# Mutating a minibinder against a GNAT family N-acetyltransferase

The target was a GNAT family N-acetyltransferase from Limosilactobacillus fermentum, possibly one domain of it.

Target sequence: MLEESFNDLFIGAFDDDGTLLGAGILTKGEDPDYPSEAWKIPATDDQIAILHLLAVGPAARGKGVASGLLAQLKQVAKEVGAIVIHLDVIDGTPPADALYQKNGYQLAKRVVIDYEDVGRQEANLYELKL

Starting binder, 70 residues: FIIEPKKDPDSNLFFLVVYSSGKKNLSKEEKEKIIKFLRSILKLLEESYDFTSRGKEYIRKMLLEAIERI

Folding the sequences together gives this model.
């Protein structure tokens, strides 16, 4: 593993003019709110990266920014020593499920998560083998 | 913090990756670049479509804490 101690990783996607079109955030270590038995790919805490943010601005429409960010996040997660990326998609964001599936993520389990900031949510847990 | 520019040869997109590490000796210019970058993400967050579940306040806290560590 080339880098075992990262806490937070930030990525930005820019156009030719230097305008930030989208961003993502990874953190190292499993989210304690995720039920451990949900995951199909075995991994220890230090092998797991969590995708916390994938955001695309209004100027980014039609430019492949979300998929481009996901491709870079996959590569960067490998470089920092993760073997799997975990994330969740809550109800009400149907384009997100299609986006992640198109980019190789597999549904691990549908669960209920009780988040501090947004309360009780039904969510699809996705994982990507790196 | 490490700063890693990336260019996709098949697109008009340029990528910048910034992540924490054991590196301790950032130049003034590097610190300013990282802070500018993280602040631009804060601004984007106010306008963005978010494909993940966390609320914007949670993400804002992560970004502000990262800036404080620089």
């Amino acid at each position: 593993m080339l880098e075992e101690s990262f806490n937070d990783l930030f990525i930005g996607a820019f156009d030719d003019d230097g305008t930030l079109l989208g961003a993502g955030i990874l953190t190292k270590g499993e989210d304690p709110d995720y039920p451990s038995e949900a995951w199909k790919i075995p991994a220890t805490d230090d092998q797991i990266a969590i995708l916390h943010l994938l955001a695309v601005g209004p100027a980014a429409r039609g430019k492949g920014v979300a998929s481009g960010l996901l491709a870079q996040l996959k590569q960067v997660a490998k470089e920092v020593g993760a073997i799997v990326i975990h994330l969740d998609v809550i109800d009400g964001t149907p384009p997100a499920d299609a986006l992640y599936q198109k980019n190789g993520y597999q549904l691990a389990k549908r669960v209920v998560i009780d988040y501090e900031d947004v309360g009780r949510q039904e969510a699809n847990l996705y994982e990507l083998k790196l | 913090f490490i700063i890693e520019p990336k260019k996709d040869p098949d697109s008009n997109l340029f990528f910048l990756v910034v992540y924490s590490s054991g590196k301790k000796n950032l130049s003034k210019e590097e610190k300013e670049k990282i802070i500018k970058f993280l602040r631009s993400i804060l601004k984007l967050l106010e306008e963005s479509y978010d494909f993940t579940s966390r609320g914007k306040e949670y993400i804002r806290k992560m970004l502000l804490e990262a800036i404080e560590r620089i």

The binder's second strand paired with the target strand running from Asp8 to Phe14. Its two helices lay against the target's sheet, around Phe10, and the loop between them set binder Phe51 among target Leu54, Val56, Ala96 and Leu99.

All structures and binding effects here were computed, and none was tested experimentally. Each trial was compared with the template, the best design up to that point.

## Trial 1: M62R

Met62, in the binder's second helix, packed on target His52. Arginine was predicted to be tolerated, and the template stayed. Arg62 formed a salt bridge with target Asp8, perhaps trading one modest contact for another.

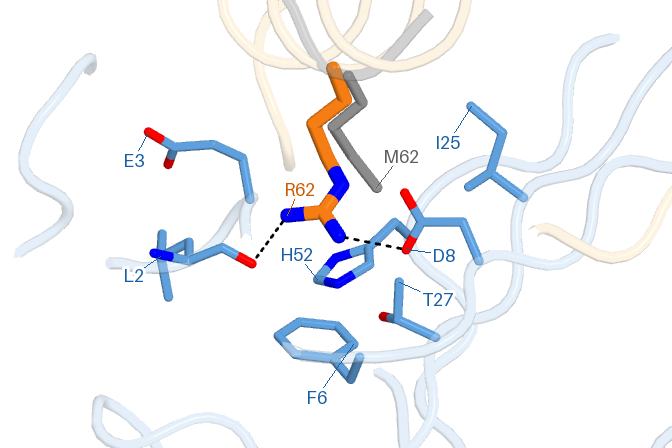
M62R near target Asp8 and His52, with the old side chain gray, the new one orange and target residues blue. The close-ups each come from a single predicted structure, whose polar contacts are dashed; only those that persist from model to model count as bonds in the text.

## Trial 2: S20R

Binder Ser20, in the second strand, hydrogen-bonded to the backbone of target Asp8. Predicted affinity was about unchanged, so the mutation was dropped. Arg20 only grazed target Phe6, Asn7 and Asp8, and the contacts do not explain why losing the hydrogen bonds cost so little.

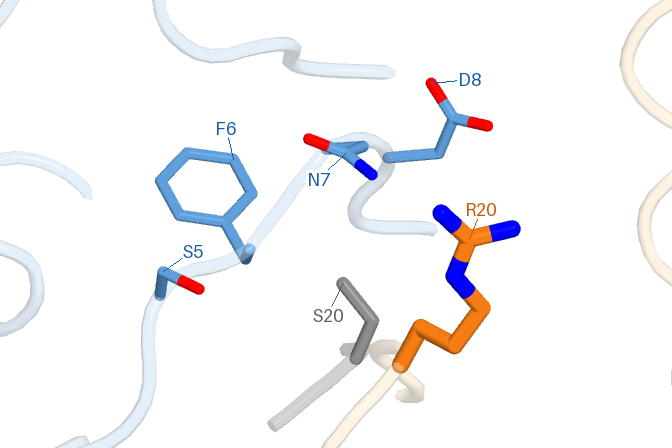
S20R beside target Phe6, Asn7 and Asp8.

## Trial 3: L44I

Leu44, in the binder's first helix, rested on target Leu20, Leu21 and Gly22. The swap brought no clear predicted gain or loss and was not kept. Ile44 retained only target Leu20, suggesting that the other contacts contributed little.

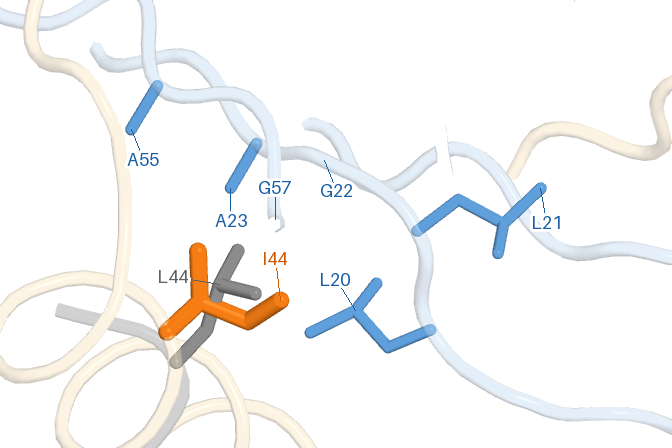
L44I with target Leu20, Leu21 and Gly22.

## Trial 4: L38M, Y58W, L63I

In the binder's helices, Leu38 touched target Phe10, Tyr58 skimmed His52 and Asp117, and Leu63 touched Phe10 and Ile25. Predicted binding held level, leaving the template in place. Met38 kept target Phe10, Trp58 settled on His52, and Ile63 kept only Ile25. Small packing changes may have cancelled.

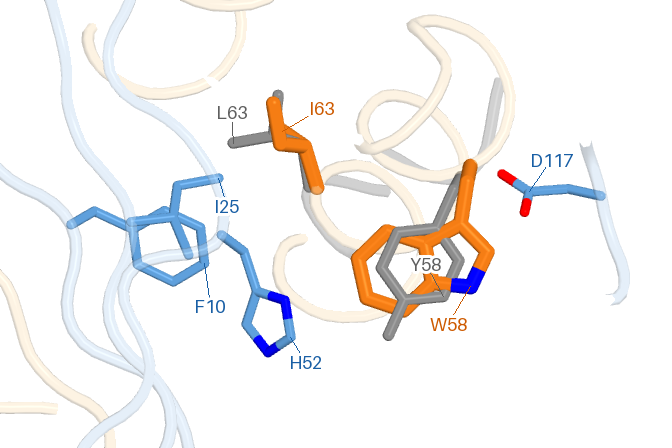
L63I and Y58W with target Phe10, Ile25, His52 and Asp117.

## Trial 5: V17F

Val17, in the binder's second strand, packed on target Leu9, Ile11 and Val76. Predicted affinity increased, and this design became the template. Phe17 kept those partners and reached target Gln72, which binder Lys6 now also hydrogen-bonded. The ring probably filled the greasy space between the target's strand and helix better than valine.

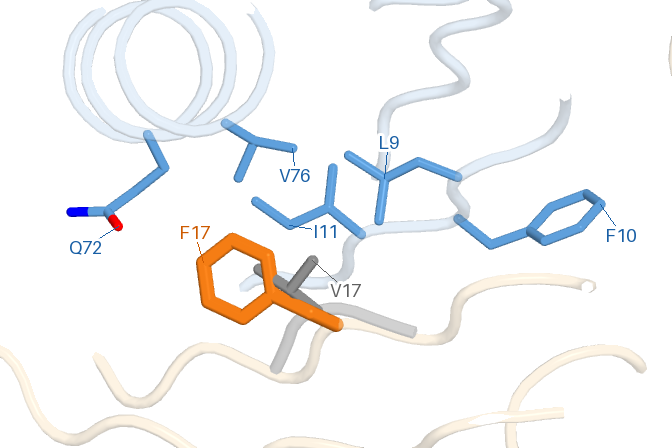
V17F among target Leu9, Ile11, Gln72 and Val76.

## Trial 6: L16I, V18Y, S48W

Binder Leu16 and Val18 paired through their backbones with target Gly12 and Phe10, while loop residue Ser48 touched target Ala55. The set was predicted to be damaging and was discarded. Ile16 and Tyr18 kept the pairing and added packing, and Trp48 spread across target Leu20, Gly22, Ala23 and Ala55 to Gly57. Binder Leu44 lost target Leu20 and Ala23, so crowding is plausible, though no mutation was isolated.

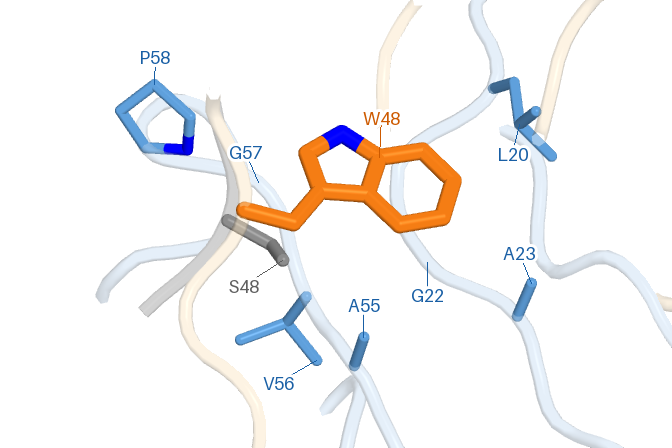
S48W with target Leu20, Gly22, Ala23 and Ala55 to Pro58.

## Trial 7: L13M, F37V, M62Q

Binder Leu13, in the second strand, touched target Val65. From the helices, Phe37 covered target Phe10, Ile11, Gly12 and Phe14, and Met62 now lay on Ile25. The combination was predicted to be tolerated but was not adopted. Met13 added target Leu21, and Gln62 hydrogen-bonded to Asp8 and Thr27, possibly compensating for Val37, which made no lasting contact.

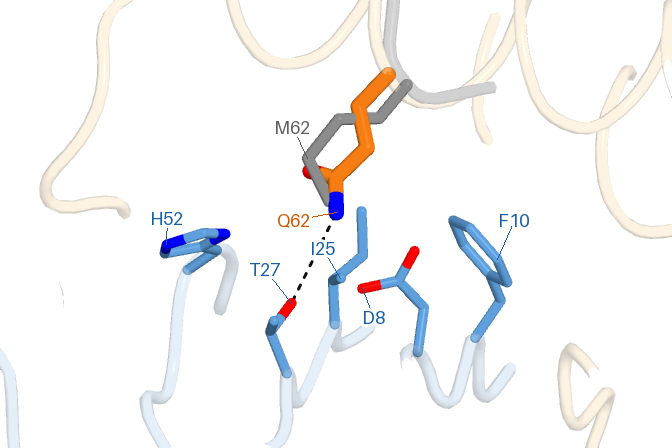
M62Q with target Asp8, Phe10, Ile25 and Thr27.

## Trial 8: F15Y, L38T, L44Y

Binder Phe15, in the second strand, sat among target Ile11, Ala13, Gly68, Leu69 and Gln72. Leu38 touched target Phe10, and Leu44 touched Leu20, Gly22 and Ala23. Predicted binding was far weaker, and the template stood. Tyr15 kept the same neighbors, Thr38 lost target Phe10, and Tyr44 reached Gly57. A hydroxyl in a largely nonpolar pocket and the lost packing are both plausible causes.

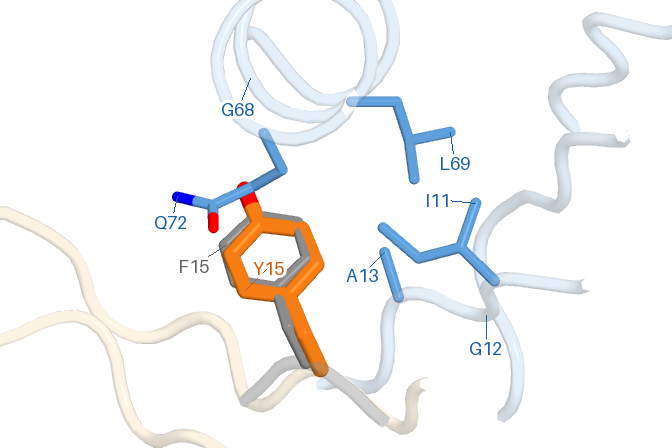
F15Y among target Ile11, Ala13, Gly68, Leu69 and Gln72.

## Trial 9: Y19F, S20R, R60V

Binder Tyr19 packed on target Phe6 and Leu9, Ser20 hydrogen-bonded to Asp8, and Arg60, in the second helix, had no stable partner. The set was predicted to be advantageous, and all three mutations entered the template. Phe19 added target Leu2 and Val76, a nonpolar setting that may suit a ring without a hydroxyl. Arg20 paired with the backbones of target Asn7 and Asp8 and formed a salt bridge with Asp8, while Val60 stayed clear. S20R alone had been neutral on an earlier template, and the credit cannot be divided.

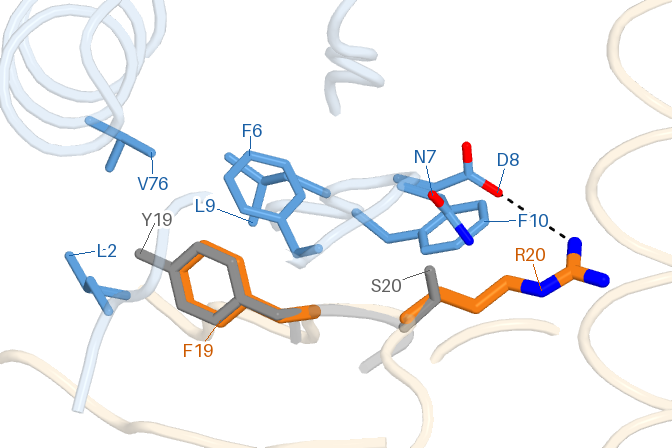
Y19F and S20R with target Leu2, Phe6, Asn7, Asp8, Leu9 and Val76.

## Trial 10: F19M, F37L, Y58G

Binder Phe19 touched target Leu2, Phe6, Leu9 and Val76, Phe37 covered the strand around Gly12, and Tyr58 lay on His52. Predicted affinity decreased, so none was kept. Met19 lost target Val76, Leu37 held only Phe14, and Gly58 left His52. Removing these rings probably thinned the packing, and glycine may also have loosened the helix.

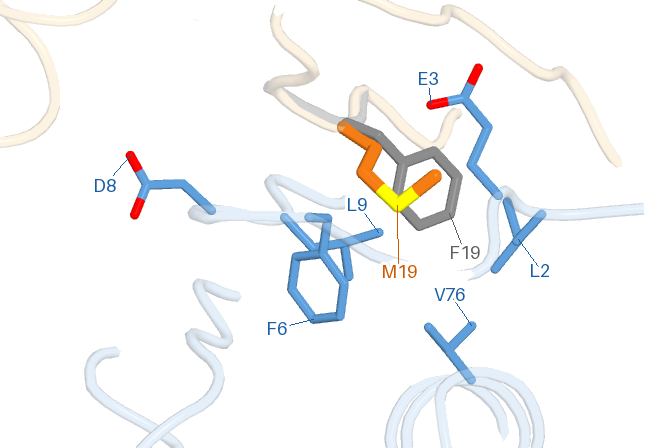
F19M with target Leu2, Phe6, Leu9 and Val76.

## Trial 11: I59Y

Ile59, in the binder's second helix, packed on target His52 and Leu53. Tyrosine brought a predicted loss and was rejected. It kept both partners and hydrogen-bonded to the His52 backbone, but binder Arg54 lost its salt bridge with target Asp31. The larger ring may have disturbed the neighboring loop.

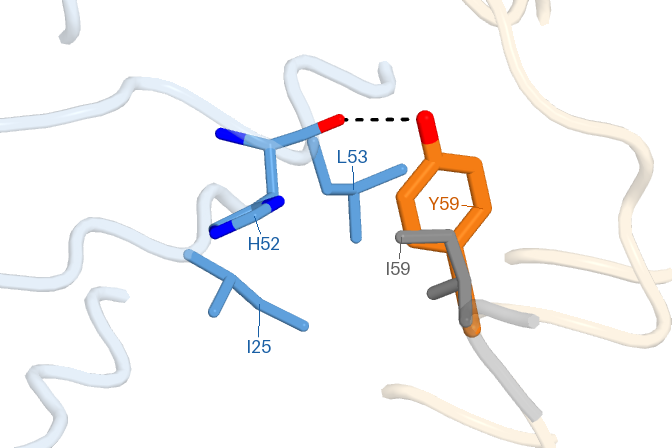
I59Y beside target Ile25, His52 and Leu53.

## Trial 12: L63M

Binder Leu63 lay against target Phe10 and Ile25. With methionine, predicted binding was weaker, and leucine stayed. Met63 touched the same residues, so the contacts offer no explanation.

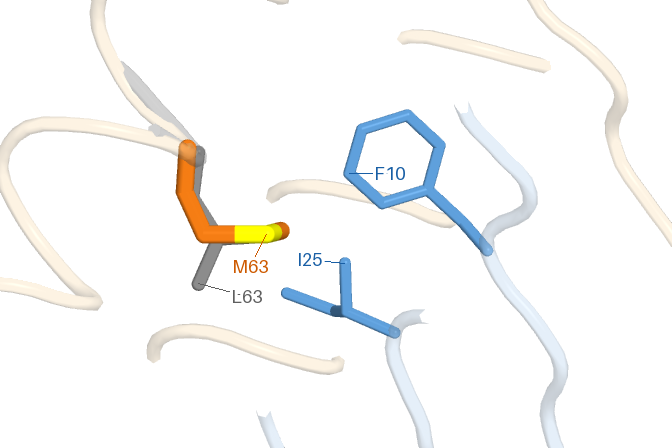
L63M against target Phe10 and Ile25.

## Trial 13: S48A, K56L, I59Y

Binder Ser48 and Lys56 had no persistent contacts in this template, while Ile59 touched target His52 and Leu53. The predicted loss was large, and the set was dropped. Ala48 brushed target Val56 and Gly57, Leu56 took up His52, and Tyr59 moved to Asp8 and Phe10. Binder Arg54, Leu63 and Ala66 lost target Asp31, Ile25 and Phe10, respectively, suggesting that the second helix had shifted.

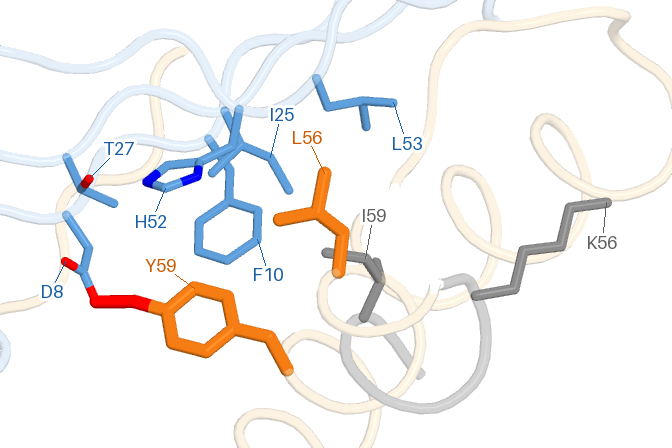
I59Y and K56L with target Asp8, Phe10, His52 and Leu53, with the old binder laid onto the new pose.

## Trial 14: S21T

Ser21, in the loop after the binder's second strand, just reached target Phe6. Threonine was predicted to be tolerated, and the template was unchanged. Thr21 had no regular partner, as would fit a peripheral position.

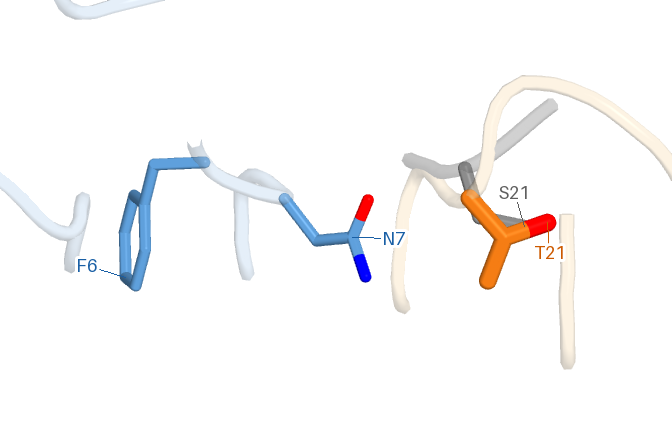
S21T near target Phe6 and Asn7.

## Trial 15: L38F

Binder Leu38 packed on target Phe10. Phenylalanine was predicted to be damaging and was not retained. Phe38 still touched that ring, but binder Leu63 lost target Ile25 and Ala66 lost Phe10. The added bulk may have displaced the second helix.

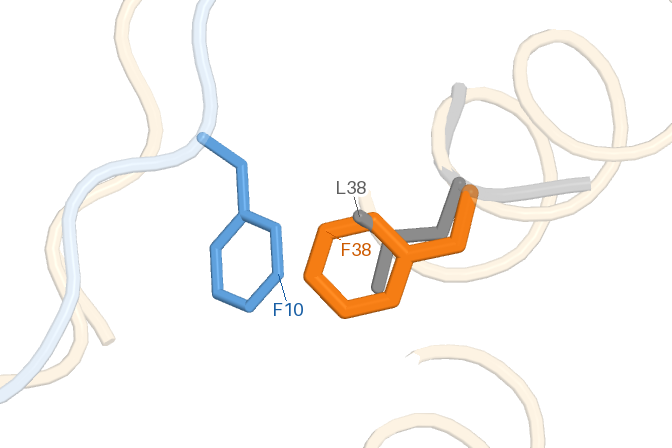
L38F against target Phe10.

## Trial 16: K6E

Lys6, in the binder's first strand, hydrogen-bonded to and packed on target Gln72. Predicted affinity decreased, so lysine stayed. Glu6 found no steady partner. The shorter side chain probably could not maintain the contact, and its negative charge may be unwelcome near target Glu79.

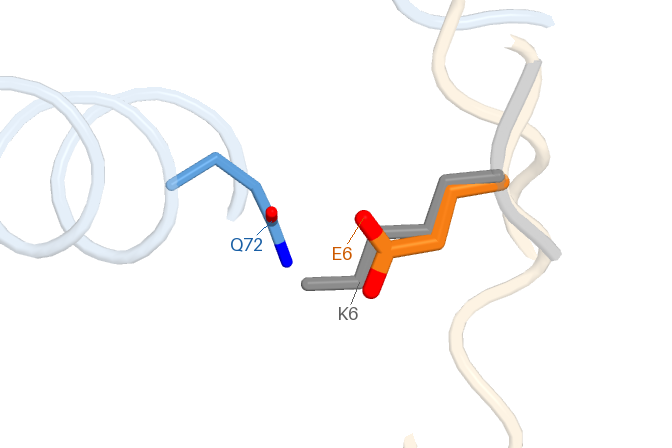
K6E near target Gln72.

## Trial 17: K7H, F19M, I59Y

Binder Lys7, in the first strand, formed a salt bridge with target Asp16. Phe19 touched target Leu2, Phe6, Leu9 and Val76, and Ile59 touched His52 and Leu53. Predicted binding was weaker, and the template remained. His7 lost the bridge, Met19 lost target Leu9 and Val76, and Tyr59 again coincided with binder Arg54 releasing target Asp31. Any of these could have contributed.

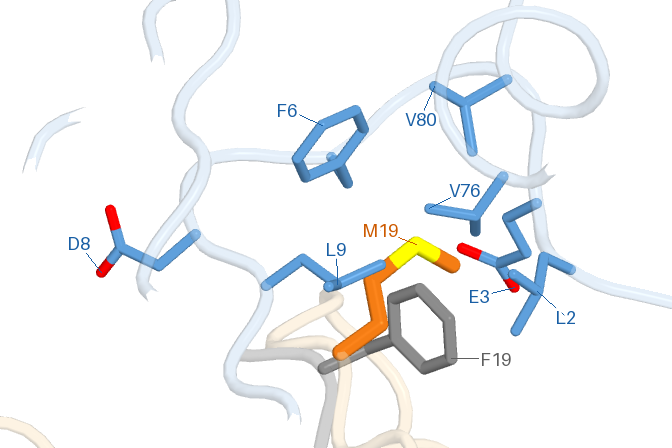
F19M with target Leu2, Glu3, Phe6, Leu9 and Val76.

## The final design

The best design came from trial 9 and carried V17F, Y19F, S20R and R60V. Its interface was modeled with confidence, and its predicted binding was stronger than the starting design's.

Final sequence: FIIEPKKDPDSNLFFLFVFRSGKKNLSKEEKEKIIKFLRSILKLLEESYDFTSRGKEYIVKMLLEAIERI

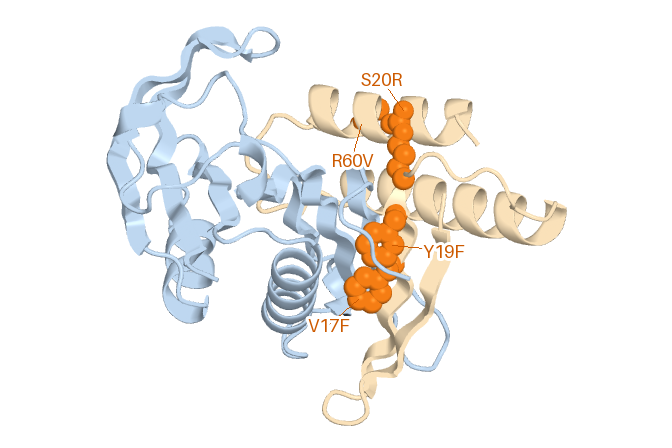
The final complex, with the target pale blue, the binder pale orange and side chains that differ from the start as orange spheres.

## What the target wants

The predictions favor a binder strand paired with target Asn7 to Phe14, with phenylalanines at binder positions 15, 17 and 19 covering the nonpolar patch around target Leu9, Ile11 and Val76. Only position 17 was tested alone. At the edges they favor binder Lys6 against target Gln72, and the best model held salt bridges from binder Lys7, Arg20 and Arg54 to target Asp16, Asp8 and Asp31. Binder Phe51, never mutated, appeared to anchor the loop.

Around target Phe10, Ile25 and Leu53, the predictions favor moderate aliphatic side chains: leucine at binder positions 38 and 63 and isoleucine at 59. Position 62 accepted polar residues. The predictions disfavor Glu6, Phe38, Tyr59 and Met63 in the binder and, less certainly because they came in combinations, Tyr15, Met19 and Trp48. Added contacts gave no predicted benefit where they seemed to displace existing ones.